A nanobody against an H15 domain-containing protein from Mucorales

The surface covered by this nanobody took in the target's N-terminal strand, the lysine-bearing helical faces nearby and a stretch of loop. The target was an H15 domain-containing protein from Mucorales, and the sequence used may be only one domain of it. All structures and changes in binding described here were computed, and none was measured.

Target sequence: MAATRLSAGKIVKHLIAKNGPMTTQKLFEFVPTYPQQFVSKTHLKQKILKSLEGEGVLYKQVHRETAASKPNWQWQFRNAENVEKYKNAL

Starting nanobody: DVQLVESGGGLVQAGGSLRLSCAASGFTIRYSDLYWGRQAPGKGREWVSDIFGGGGTTYYASSVKGRFTISRDNAKNTLYLQMNNLKPEDTALYYCVKETKINEDLVLEVWGQGTQVTVSS

This is the structural model for those sequences.
């Protein structure tokens, strides 16, 4: 039997387009929401996000609320055109 | 034609073990992305474990990690799922899936009829 489905990469791109830059921890909150695309948090982190980074689609950027705040690392699009492309993609 | 035939299911007591097999034809599993899924009665599909082409990297759902092992035998063109320390909540129809990337946003999935695993308490 055969069918098509959305890739895990598309889900990640949609989430970042819709919600803006997101930490890995924030993306983890969506793993139970997309059980057809995400096997586990490890799958999302070490396969999906790494692939998107290696392809030049996403990159991590440090973010601070203030100069004194601890940094956090947020995933975002390298090419801003992807925001409109994926914002309503689902 | 791409075909996948699952076997090795059955009735087993909790704490027991089973090894599922997925015989593939119409393609070579060595470079293919494959996974095991399962579906319990009245529930949606759940991913269990992936194995990817290239380096053969594996991933597991948190509910089975440490208990299940995915592997493949390229000479026999067969995918396996070794299931240890089985629990009643592992009761489901288990099926193997071949994934083919259509584009960056779409995947074609092909799967077999599945093999039933029933774990009694």
């Amino acid at each position: 039997m055969a069918a098509t489905r959305l890739s895990a990469g598309k889900i990640v791109k949609h989430l970042i387009a819709k919600n803006g830059p997101m930490t890995t921890q924030k993306l983890f909150e969506f793993v139970p929401t997309y059980p057809q695309q995400f096997v586990s948090k490890t799958h999302l982190k070490q396969k999906i996000l790494k692939s998107l980074e290696g392809e030049g689609v996403l990159y991590k950027q440090v973010h601070r609320e203030t100069a004194a705040s601890k940094p956090n690392w947020q995933w975002q699009f390298r090419n801003a055109e992807n925001v409109e492309k994926y914002k309503n993609a689902l | 034609d791409v075909q996948l035939v699952e076997s090795g299911g059955g009735l087993v007591q909790a704490g027991g073990s089973l090894r599922l097999s997925c015989a593939a034809s119409g393609f070579t599993i060595r470079y293919s992305d494959l996974y095991w899924g399962r579906q319990a009665p009245g529930k949606g599909r759940e991913w269990v474990s992936d194995i990817f082409g290239g380096g053969g990297t594996t991933y597991y759902a948190s509910s089975v990690k440490g208990r299940f092992t995915i592997s493949r035998d390229n000479a026999k063109n067969t995918l396996y799922l070794q299931m240890n320390n089985l629990k009643p909540e592992d009761t489901a129809l288990y099926y193997c899936v071949k994934e083919t990337k259509i584009n960056e946003d779409l995947v074609l999935e092909v799967w077999g009829q599945g093999t039933q695993v029933t774990v009694s308490s």

Residues are numbered sequentially along each chain, without an antibody numbering scheme. In the starting model, CDR3 and the framework just beyond it ran alongside the target's N-terminal strand, with binder D105, V107, E109 and W111 making main-chain hydrogen bonds to target S7, R5, A3 and M1, respectively. At a second patch, CDR2 residues F52 and Y59 lay against the target helix carrying K47, while framework W47 rested on target V39. A script chose the substitutions, applying each set to the working design, meaning the best one so far.

1. E104Q took the charge off a CDR3 glutamate that formed a salt bridge with target K85, a hydrogen bond to target Y86 and a backbone hydrogen bond to target S7. With this substitution, predicted binding held steady, and the starting sequence remained the working design. The glutamine kept only the bond to S7, which suggested that the glutamate's other interactions were worth little, as is common for charged pairs on a surface.

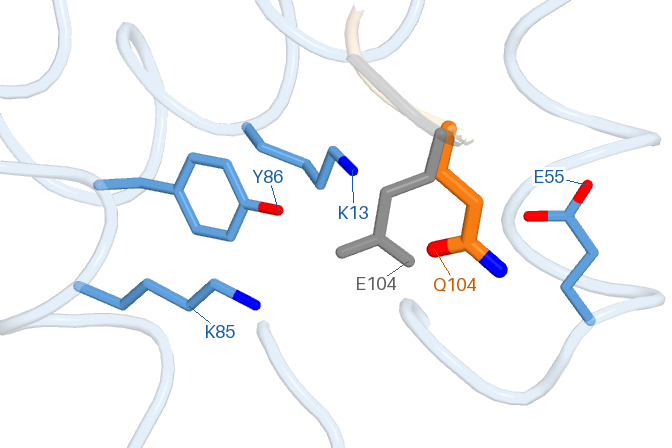
E104Q, with the old side chain in gray, the new one in orange, and target K13, E55, K85 and Y86 in blue. These views use one predicted model apiece and draw its polar contacts as dashes; the discussion ignores those that don't recur across predictions.

2. Y59Q replaced the CDR2 tyrosine that lay against Q46 and K47 on the target helix. When it was applied, binding was predicted to weaken, so the tyrosine stayed. Glutamine only grazed those two residues. The ring probably offered their long side chains a broad surface that a flexible amide could not supply.

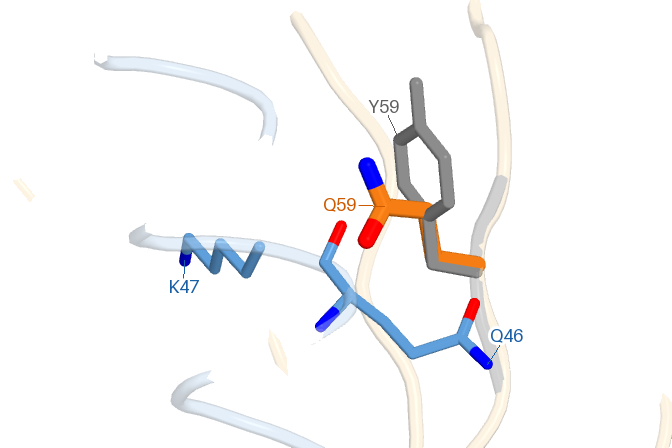
Y59Q beside target Q46 and K47, with the old binder laid onto the new pose.

3. E104P and E109D came together in CDR3. E104 contacted target S7, K85 and Y86, while E109 paired with the backbone of target A3 and lay along target R5, forming a salt bridge. Checked in silico, the pair looked like an upgrade, and it became the working design. P104 kept just the backbone bond to S7, D109 preserved all the glutamate's interactions, and binder I102 lost its packing against target T4. No new contact explained the gain. Proline may have stiffened the loop, or the shorter acid may have held R5 with less flexibility, but neither could be credited alone.

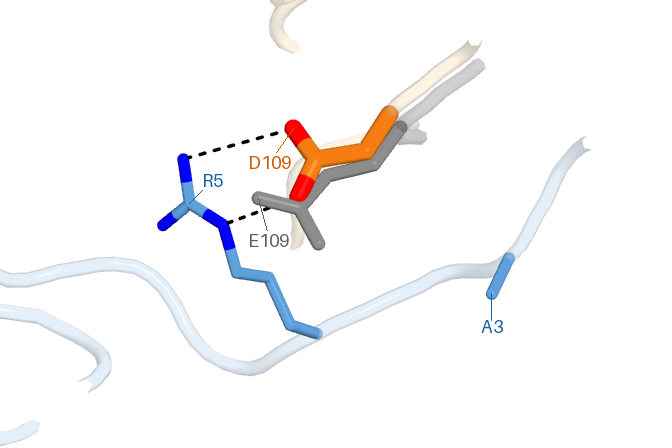
E109D with target A3 and R5.

4. E99R and D105Q changed two CDR3 acids. E99 formed a salt bridge with target R5. D105 paired with the backbone of target S7, lay against target K10 and Y86, hydrogen-bonded to that tyrosine and formed a salt bridge with target K13. With both substitutions, predicted binding weakened sharply, and the variant was dropped. The nanobody could no longer be placed reliably, so there were no new contacts to read. Putting arginine opposite R5 and removing the charge that faced K13 were both plausible causes.

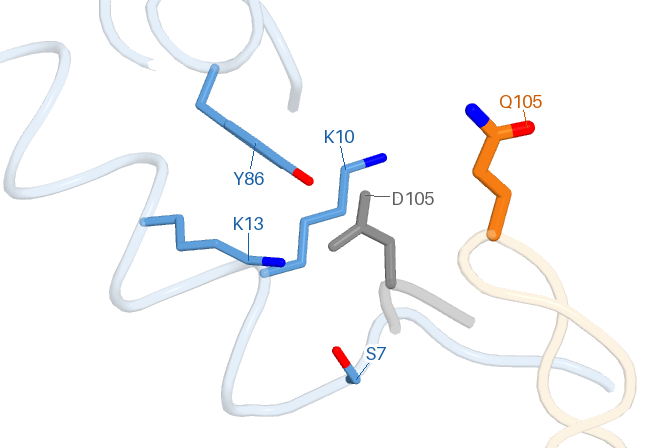
D105Q among target S7, K10, K13 and Y86, with the variant laid onto the earlier design's pose.

5. L108I and D109P altered neighbours along the paired stretch of CDR3. L108 only brushed target A2, A3 and T4, whereas D109 held the backbone of target A3 and the charge of target R5. When these were applied, the modelled interaction became far weaker, and neither was kept. I108 settled against T4, but P109 lost both the hydrogen bond and the salt bridge, and binder W111 came away from target M1 and A2. Proline has no amide hydrogen and fits poorly in a paired strand, so it was the likelier cause of this fraying, though it was not tested alone.

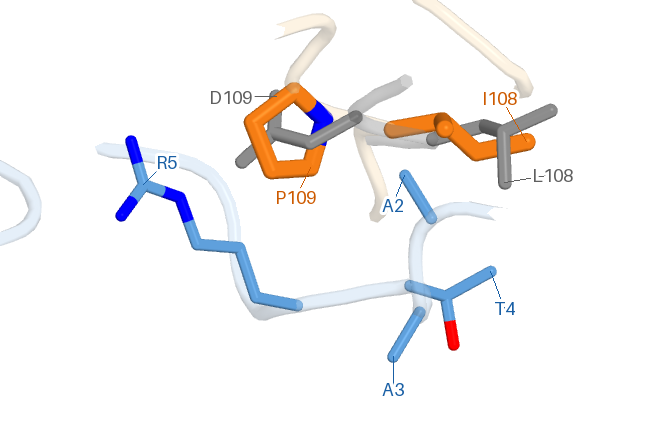
L108I and D109P alongside target A2, A3, T4 and R5.

6. F52W and D109W put a tryptophan in each patch. F52 in CDR2 lay against target H43 and K47, and D109 engaged target A3 and R5. In silico, the combination looked like a wash, leaving the working design unchanged. W52 retained the contact with K47, and W109 kept the backbone bond to A3 while leaning on target R5 and Q36. R5 lost its salt bridges to binder positions 99 and 109 and its contact with binder W47. In exchange, binder Y35 met target V39 and binder D50 formed a salt bridge with K47, so gains and losses may have cancelled.

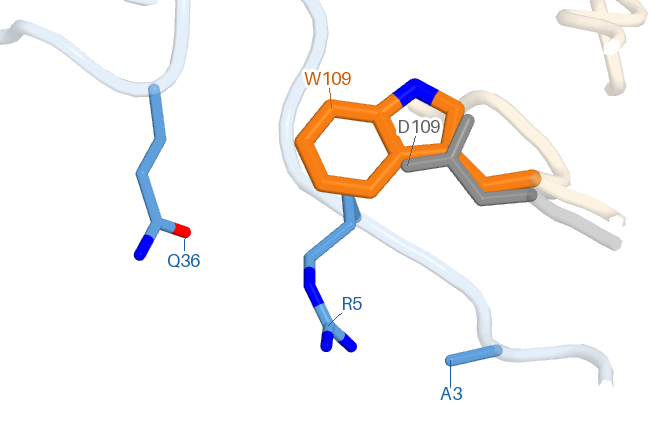
D109W with target A3, R5 and Q36.

7. D105R and L106N replaced the CDR3 aspartate that engaged target S7, K10, K13 and Y86, along with the adjacent leucine, which rested on target T4. With this pair, computed binding fell steeply, and the variant was set aside. No dependable arrangement of the complex emerged. An arginine facing two target lysines could well have been repelled, although a share for L106N could not be excluded.

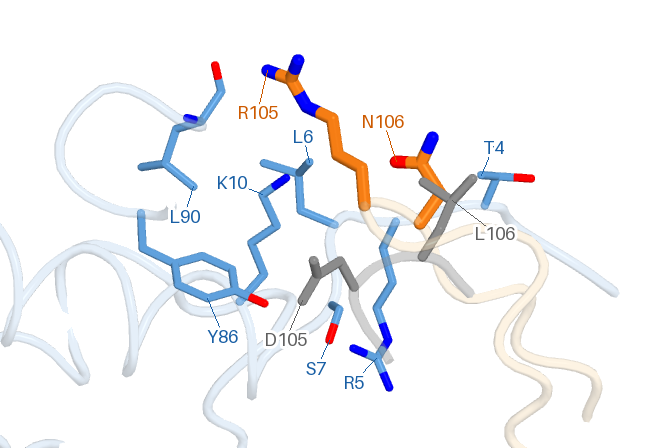
D105R and L106N with target T4 through S7, K10, Y86 and L90.

8. F52S exchanged the CDR2 ring lying against target H43 and K47 for a short side chain with a hydroxyl. When it was applied, binding was predicted to strengthen, and the serine joined the working design. S52 hydrogen-bonded to K47, which also gained salt bridges from binder D33 in CDR1 and D50 in CDR2, while binder W47 lost contact with target R5. The likely explanation was that a small polar residue helped surround the lysine's charged tip with oxygen atoms, which suited it better than the phenyl ring had.

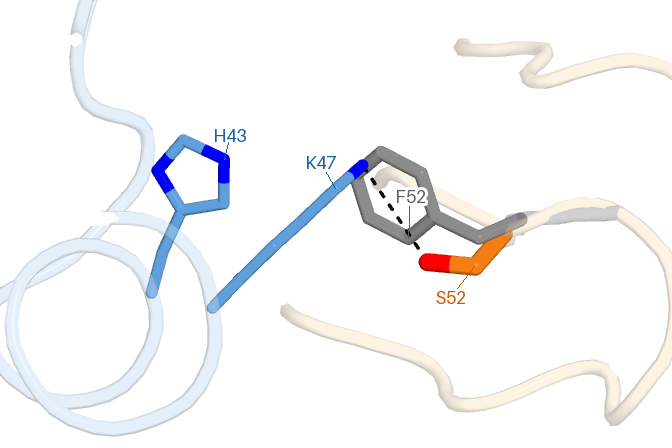
F52S beside target H43 and K47.

9. L106Q and D109M changed the CDR3 leucine resting on target T4 and the aspartate bound to target A3 and R5. Checked computationally, the variant looked like a major downgrade and went no further. Q106 made only glancing contact with target T4, R5 and S7, though binder I102 moved against T4. M109 kept the backbone bond and still lay along R5, but without a salt bridge. The two losses may have added up. Since the tryptophan variant had given up the same bridge at no net cost, the contacts did not fully explain the size of the drop.

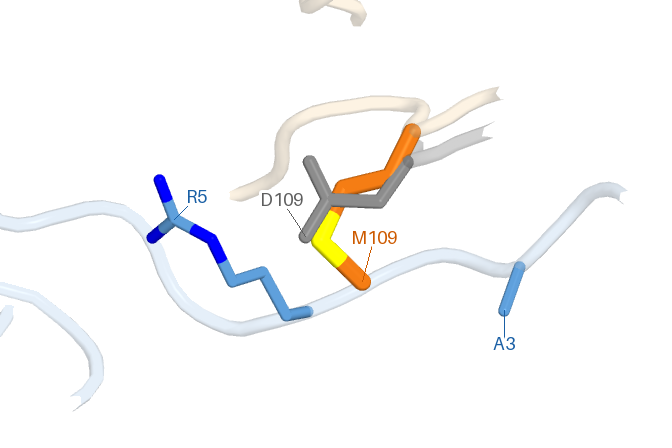
D109M with target A3 and R5.

10. Y35Q and P104N replaced a CDR1 tyrosine that scarcely reached target R5 and the CDR3 proline whose backbone bonded to target S7. With the two together, predicted binding was much weaker, and the working design stood. The model gave no trustworthy placement for the binder. Releasing the proline's constraint might have loosened CDR3, but glutamate and glutamine had both supported a complex at that position, so the cause remained uncertain.

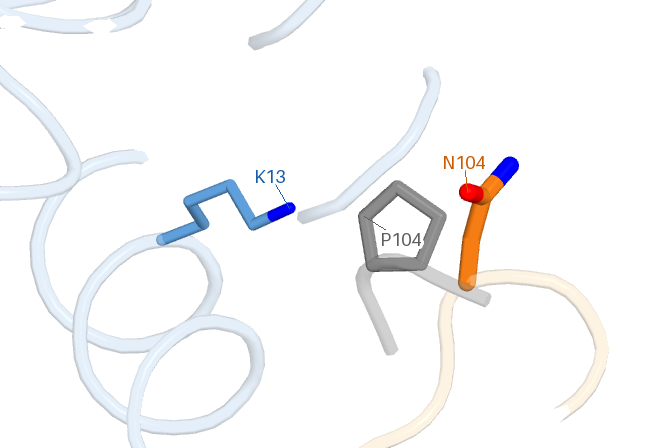
P104N near target K13, with the variant laid onto the earlier design's pose.

11. I102Y enlarged a CDR3 residue that was only lightly in touch with target T4. When it was applied, the expected affinity dropped markedly, and isoleucine was retained. The tyrosine found no consistent partner on the target, while binder L108 gained contact with target A3. Such small changes did not account for the result. Possibly the branched isoleucine supported the shape of the loop in a way the ring could not.

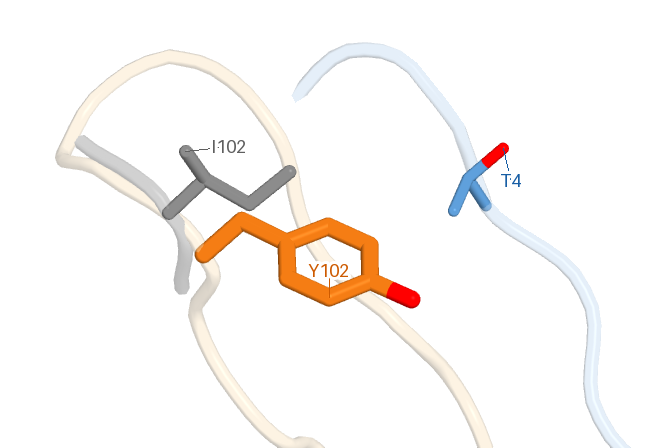
I102Y near target T4.

12. D105I put a hydrocarbon side chain in place of the CDR3 aspartate that contacted target S7, K10, K13 and Y86. In the calculation this looked like a severe downgrade, and it was not adopted. The binder's position on the target became uncertain. This time position 105 had been changed alone, and the natural inference was that the site needed the carboxylate, since isoleucine could neither pair with the charge of K13 nor accept a side-chain hydrogen bond from Y86.

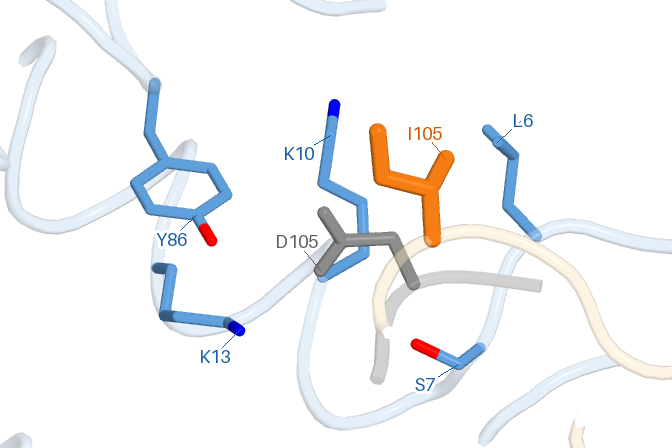
D105I with target L6, S7, K10, K13 and Y86.

13. S52D and L106E introduced two acids, one where the CDR2 serine hydrogen-bonded to target K47 and one where the CDR3 leucine met target T4. With these substitutions, modelled binding weakened, and both were discarded. D52 lay against K47 and formed a salt bridge with it. E106 left T4 and merely skimmed target R5 and S7, while binder I102 took up contact with T4. Another acid may have been too much around a lysine already served by binder D33 and D50, or glutamate may have suited position 106 poorly. The variant could not distinguish the two.

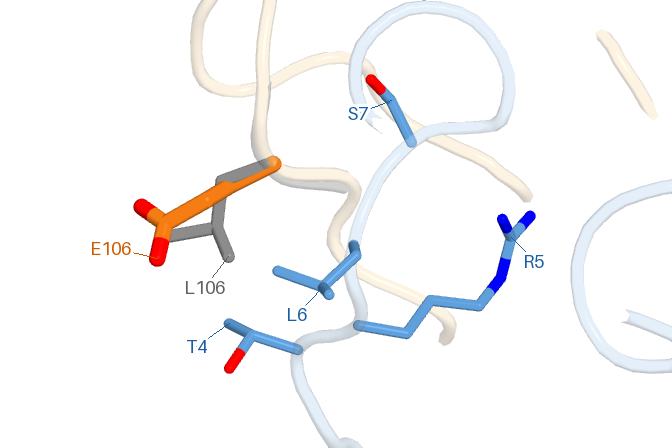
L106E alongside target T4, R5, L6 and S7.

14. S52T added a methyl group to the CDR2 serine that hydrogen-bonded to target K47. When it was applied, binding was predicted to persist about unchanged, so serine stayed. Threonine touched K47 without the hydrogen bond, and binder Y35 and L108 gained contact with target V39 and A3, respectively. Either those contacts compensated, or being small and polar mattered more here than the particular bond.

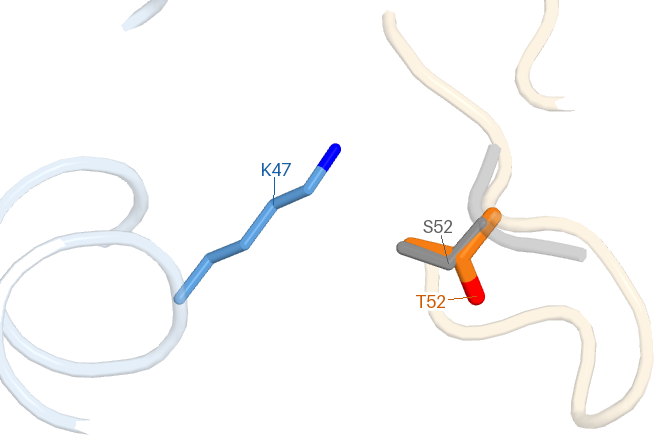
S52T beside target K47.

15. Y35Q, now on its own, replaced the CDR1 tyrosine at the fringe of target R5. Checked in silico, it looked like an even trade and was not carried forward. Glutamine was just as marginal to R5, and binder Y59 picked up contact with target Q46. By inference, the large loss in variant 10 came from P104N or from the combination of the two substitutions.

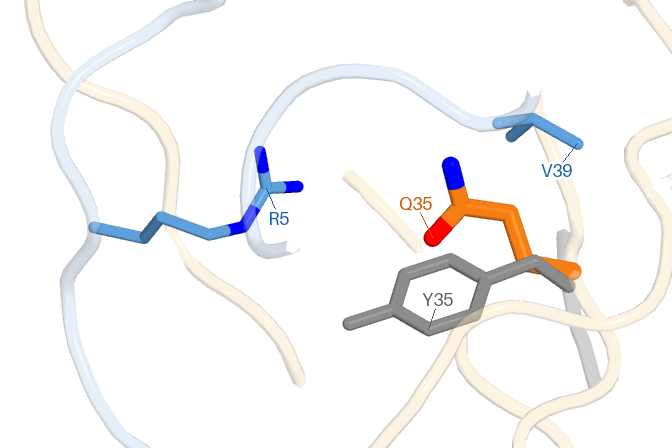
Y35Q with target R5 and V39.

16. D105T placed a small, neutral, polar residue where the CDR3 aspartate engaged target S7, K10, K13 and Y86. With threonine there, predicted binding weakened greatly, and aspartate was kept. The backbone bond to S7 and the contact with K10 survived, but the interactions with K13 and Y86 disappeared, and binder L106 left target T4. New contacts from binder W47 to target R5 and from binder D50 to target H43 did not make up the difference. A hydroxyl was apparently no replacement for the charge.

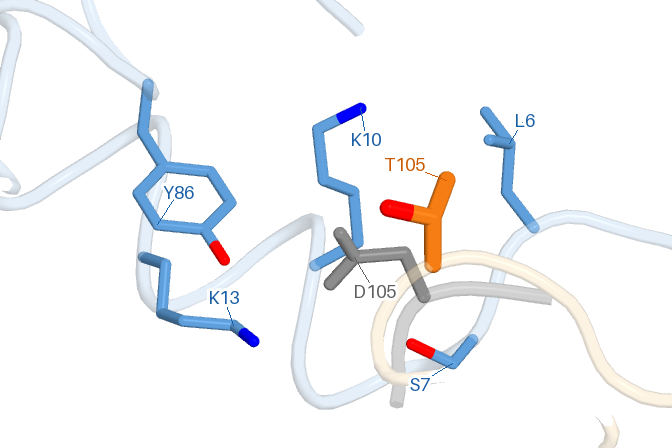
D105T with target L6, S7, K10, K13 and Y86.

17. L106R put a long, positively charged side chain in place of the CDR3 leucine on target T4. When it was applied, computed binding stayed about level, and the working design kept its leucine. Arginine lay against target L6 instead, while binder Y35, I102 and L108 gained contact with target V39, T4 and A3, respectively. Its long aliphatic stem may have stood in for leucine along the strand, where glutamine and glutamate had made only faint contact.

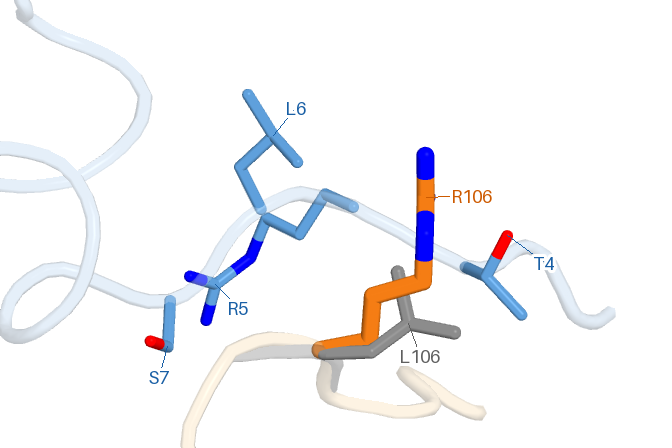
L106R alongside target T4, R5, L6 and S7.

18. D105W set a bulky indole at the CDR3 position that contacted target S7, K10, K13 and Y86. In silico it looked like a substantial downgrade, and it was left behind. Tryptophan kept the backbone bond to S7 and lay against target K10, A89 and L90, but lost K13 and Y86. The binder shifted, breaking the salt bridge from its D33 to target K47 and its contacts with target Q36 and T42, while gaining some packing around target K47 and L6. Accommodating the ring seemed to disturb both patches, on top of the loss of the carboxylate.

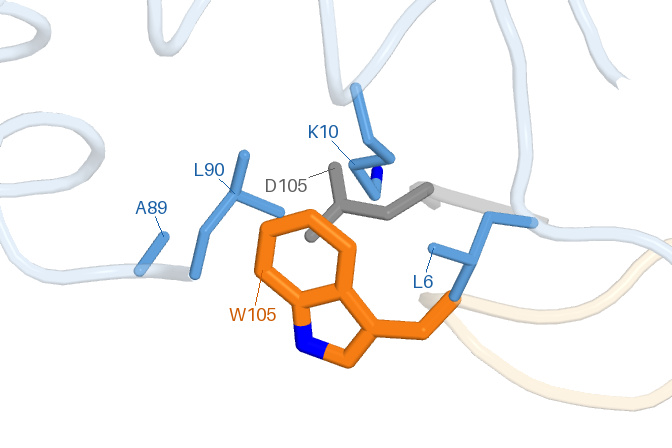
D105W with target L6, K10, A89 and L90, with the old binder laid onto the new pose.

19. K101L and V107E changed two CDR3 residues. K101 formed a salt bridge with target E55, and V107 paired with the backbone of target R5 while lying against R5 and target S7. With both substitutions, predicted binding was far weaker, and neither was retained. The complex could not be modelled with any certainty. Losing the salt bridge and exchanging a strand-favoring valine for a flexible acid were both reasonable explanations, and their effects could not be separated.

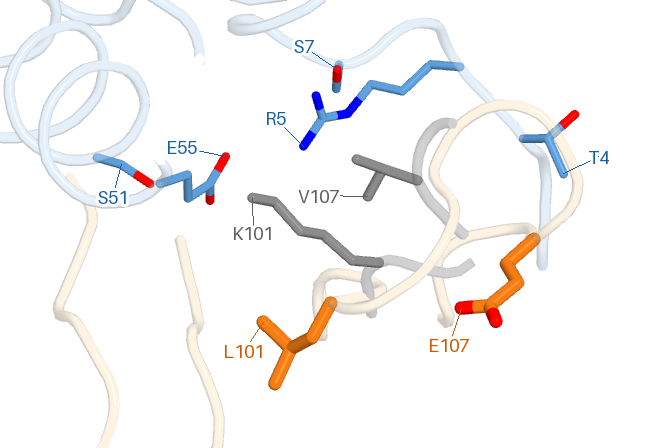
K101L and V107E with target T4, R5, S7, S51 and E55, with the variant laid onto the earlier design's pose.

The best design overall was variant 8, which carried F52S, E104P and E109D. Its predicted binding was far better than that of the starting nanobody, and its interface was modelled with confidence.

Final nanobody: DVQLVESGGGLVQAGGSLRLSCAASGFTIRYSDLYWGRQAPGKGREWVSDISGGGGTTYYASSVKGRFTISRDNAKNTLYLQMNNLKPEDTALYYCVKETKINPDLVLDVWGQGTQVTVSS

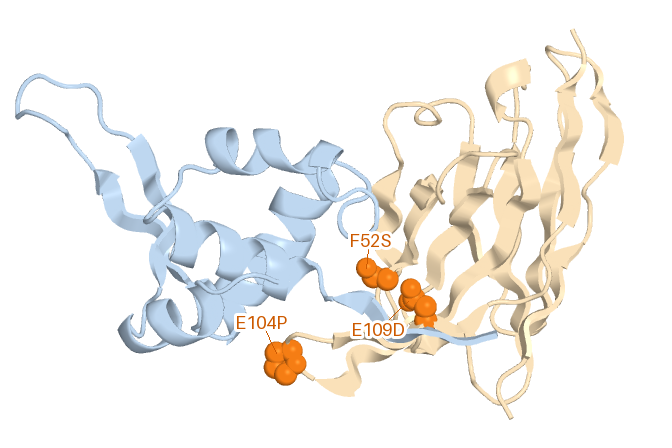
The whole final complex, with the target in pale blue, the binder in pale orange and the side chains that differ from the start as orange spheres.

The predictions favored a binder that paired its main chain with the target's N-terminal segment through positions 105, 107, 109 and 111. The clearest side-chain preference was for aspartate at 105, facing target K10, K13 and Y86, since isoleucine, threonine and tryptophan each cost a great deal on their own. The favored CDR3 also had isoleucine at 102, proline at 104, a side chain able to lie against the strand at 106 (leucine or arginine), valine at 107 and aspartate at 109. Binder E99 and D109 met the charge of target R5, and binder K101 met that of target E55, although none of those three positions was varied alone.

At the helical patch, the predictions favored keeping the aromatic Y59 and placing serine or threonine at binder position 52, with binder D33 and D50 supplying the charge around target K47. They argued against removing the acid at 105, putting tyrosine at 102 or trading the ring at 59 for an amide. With less certainty, because the substitutions came in pairs, they also argued against proline within the paired strand, a positive charge opposite target R5, and extra acids at binder positions 52, 106 or 107.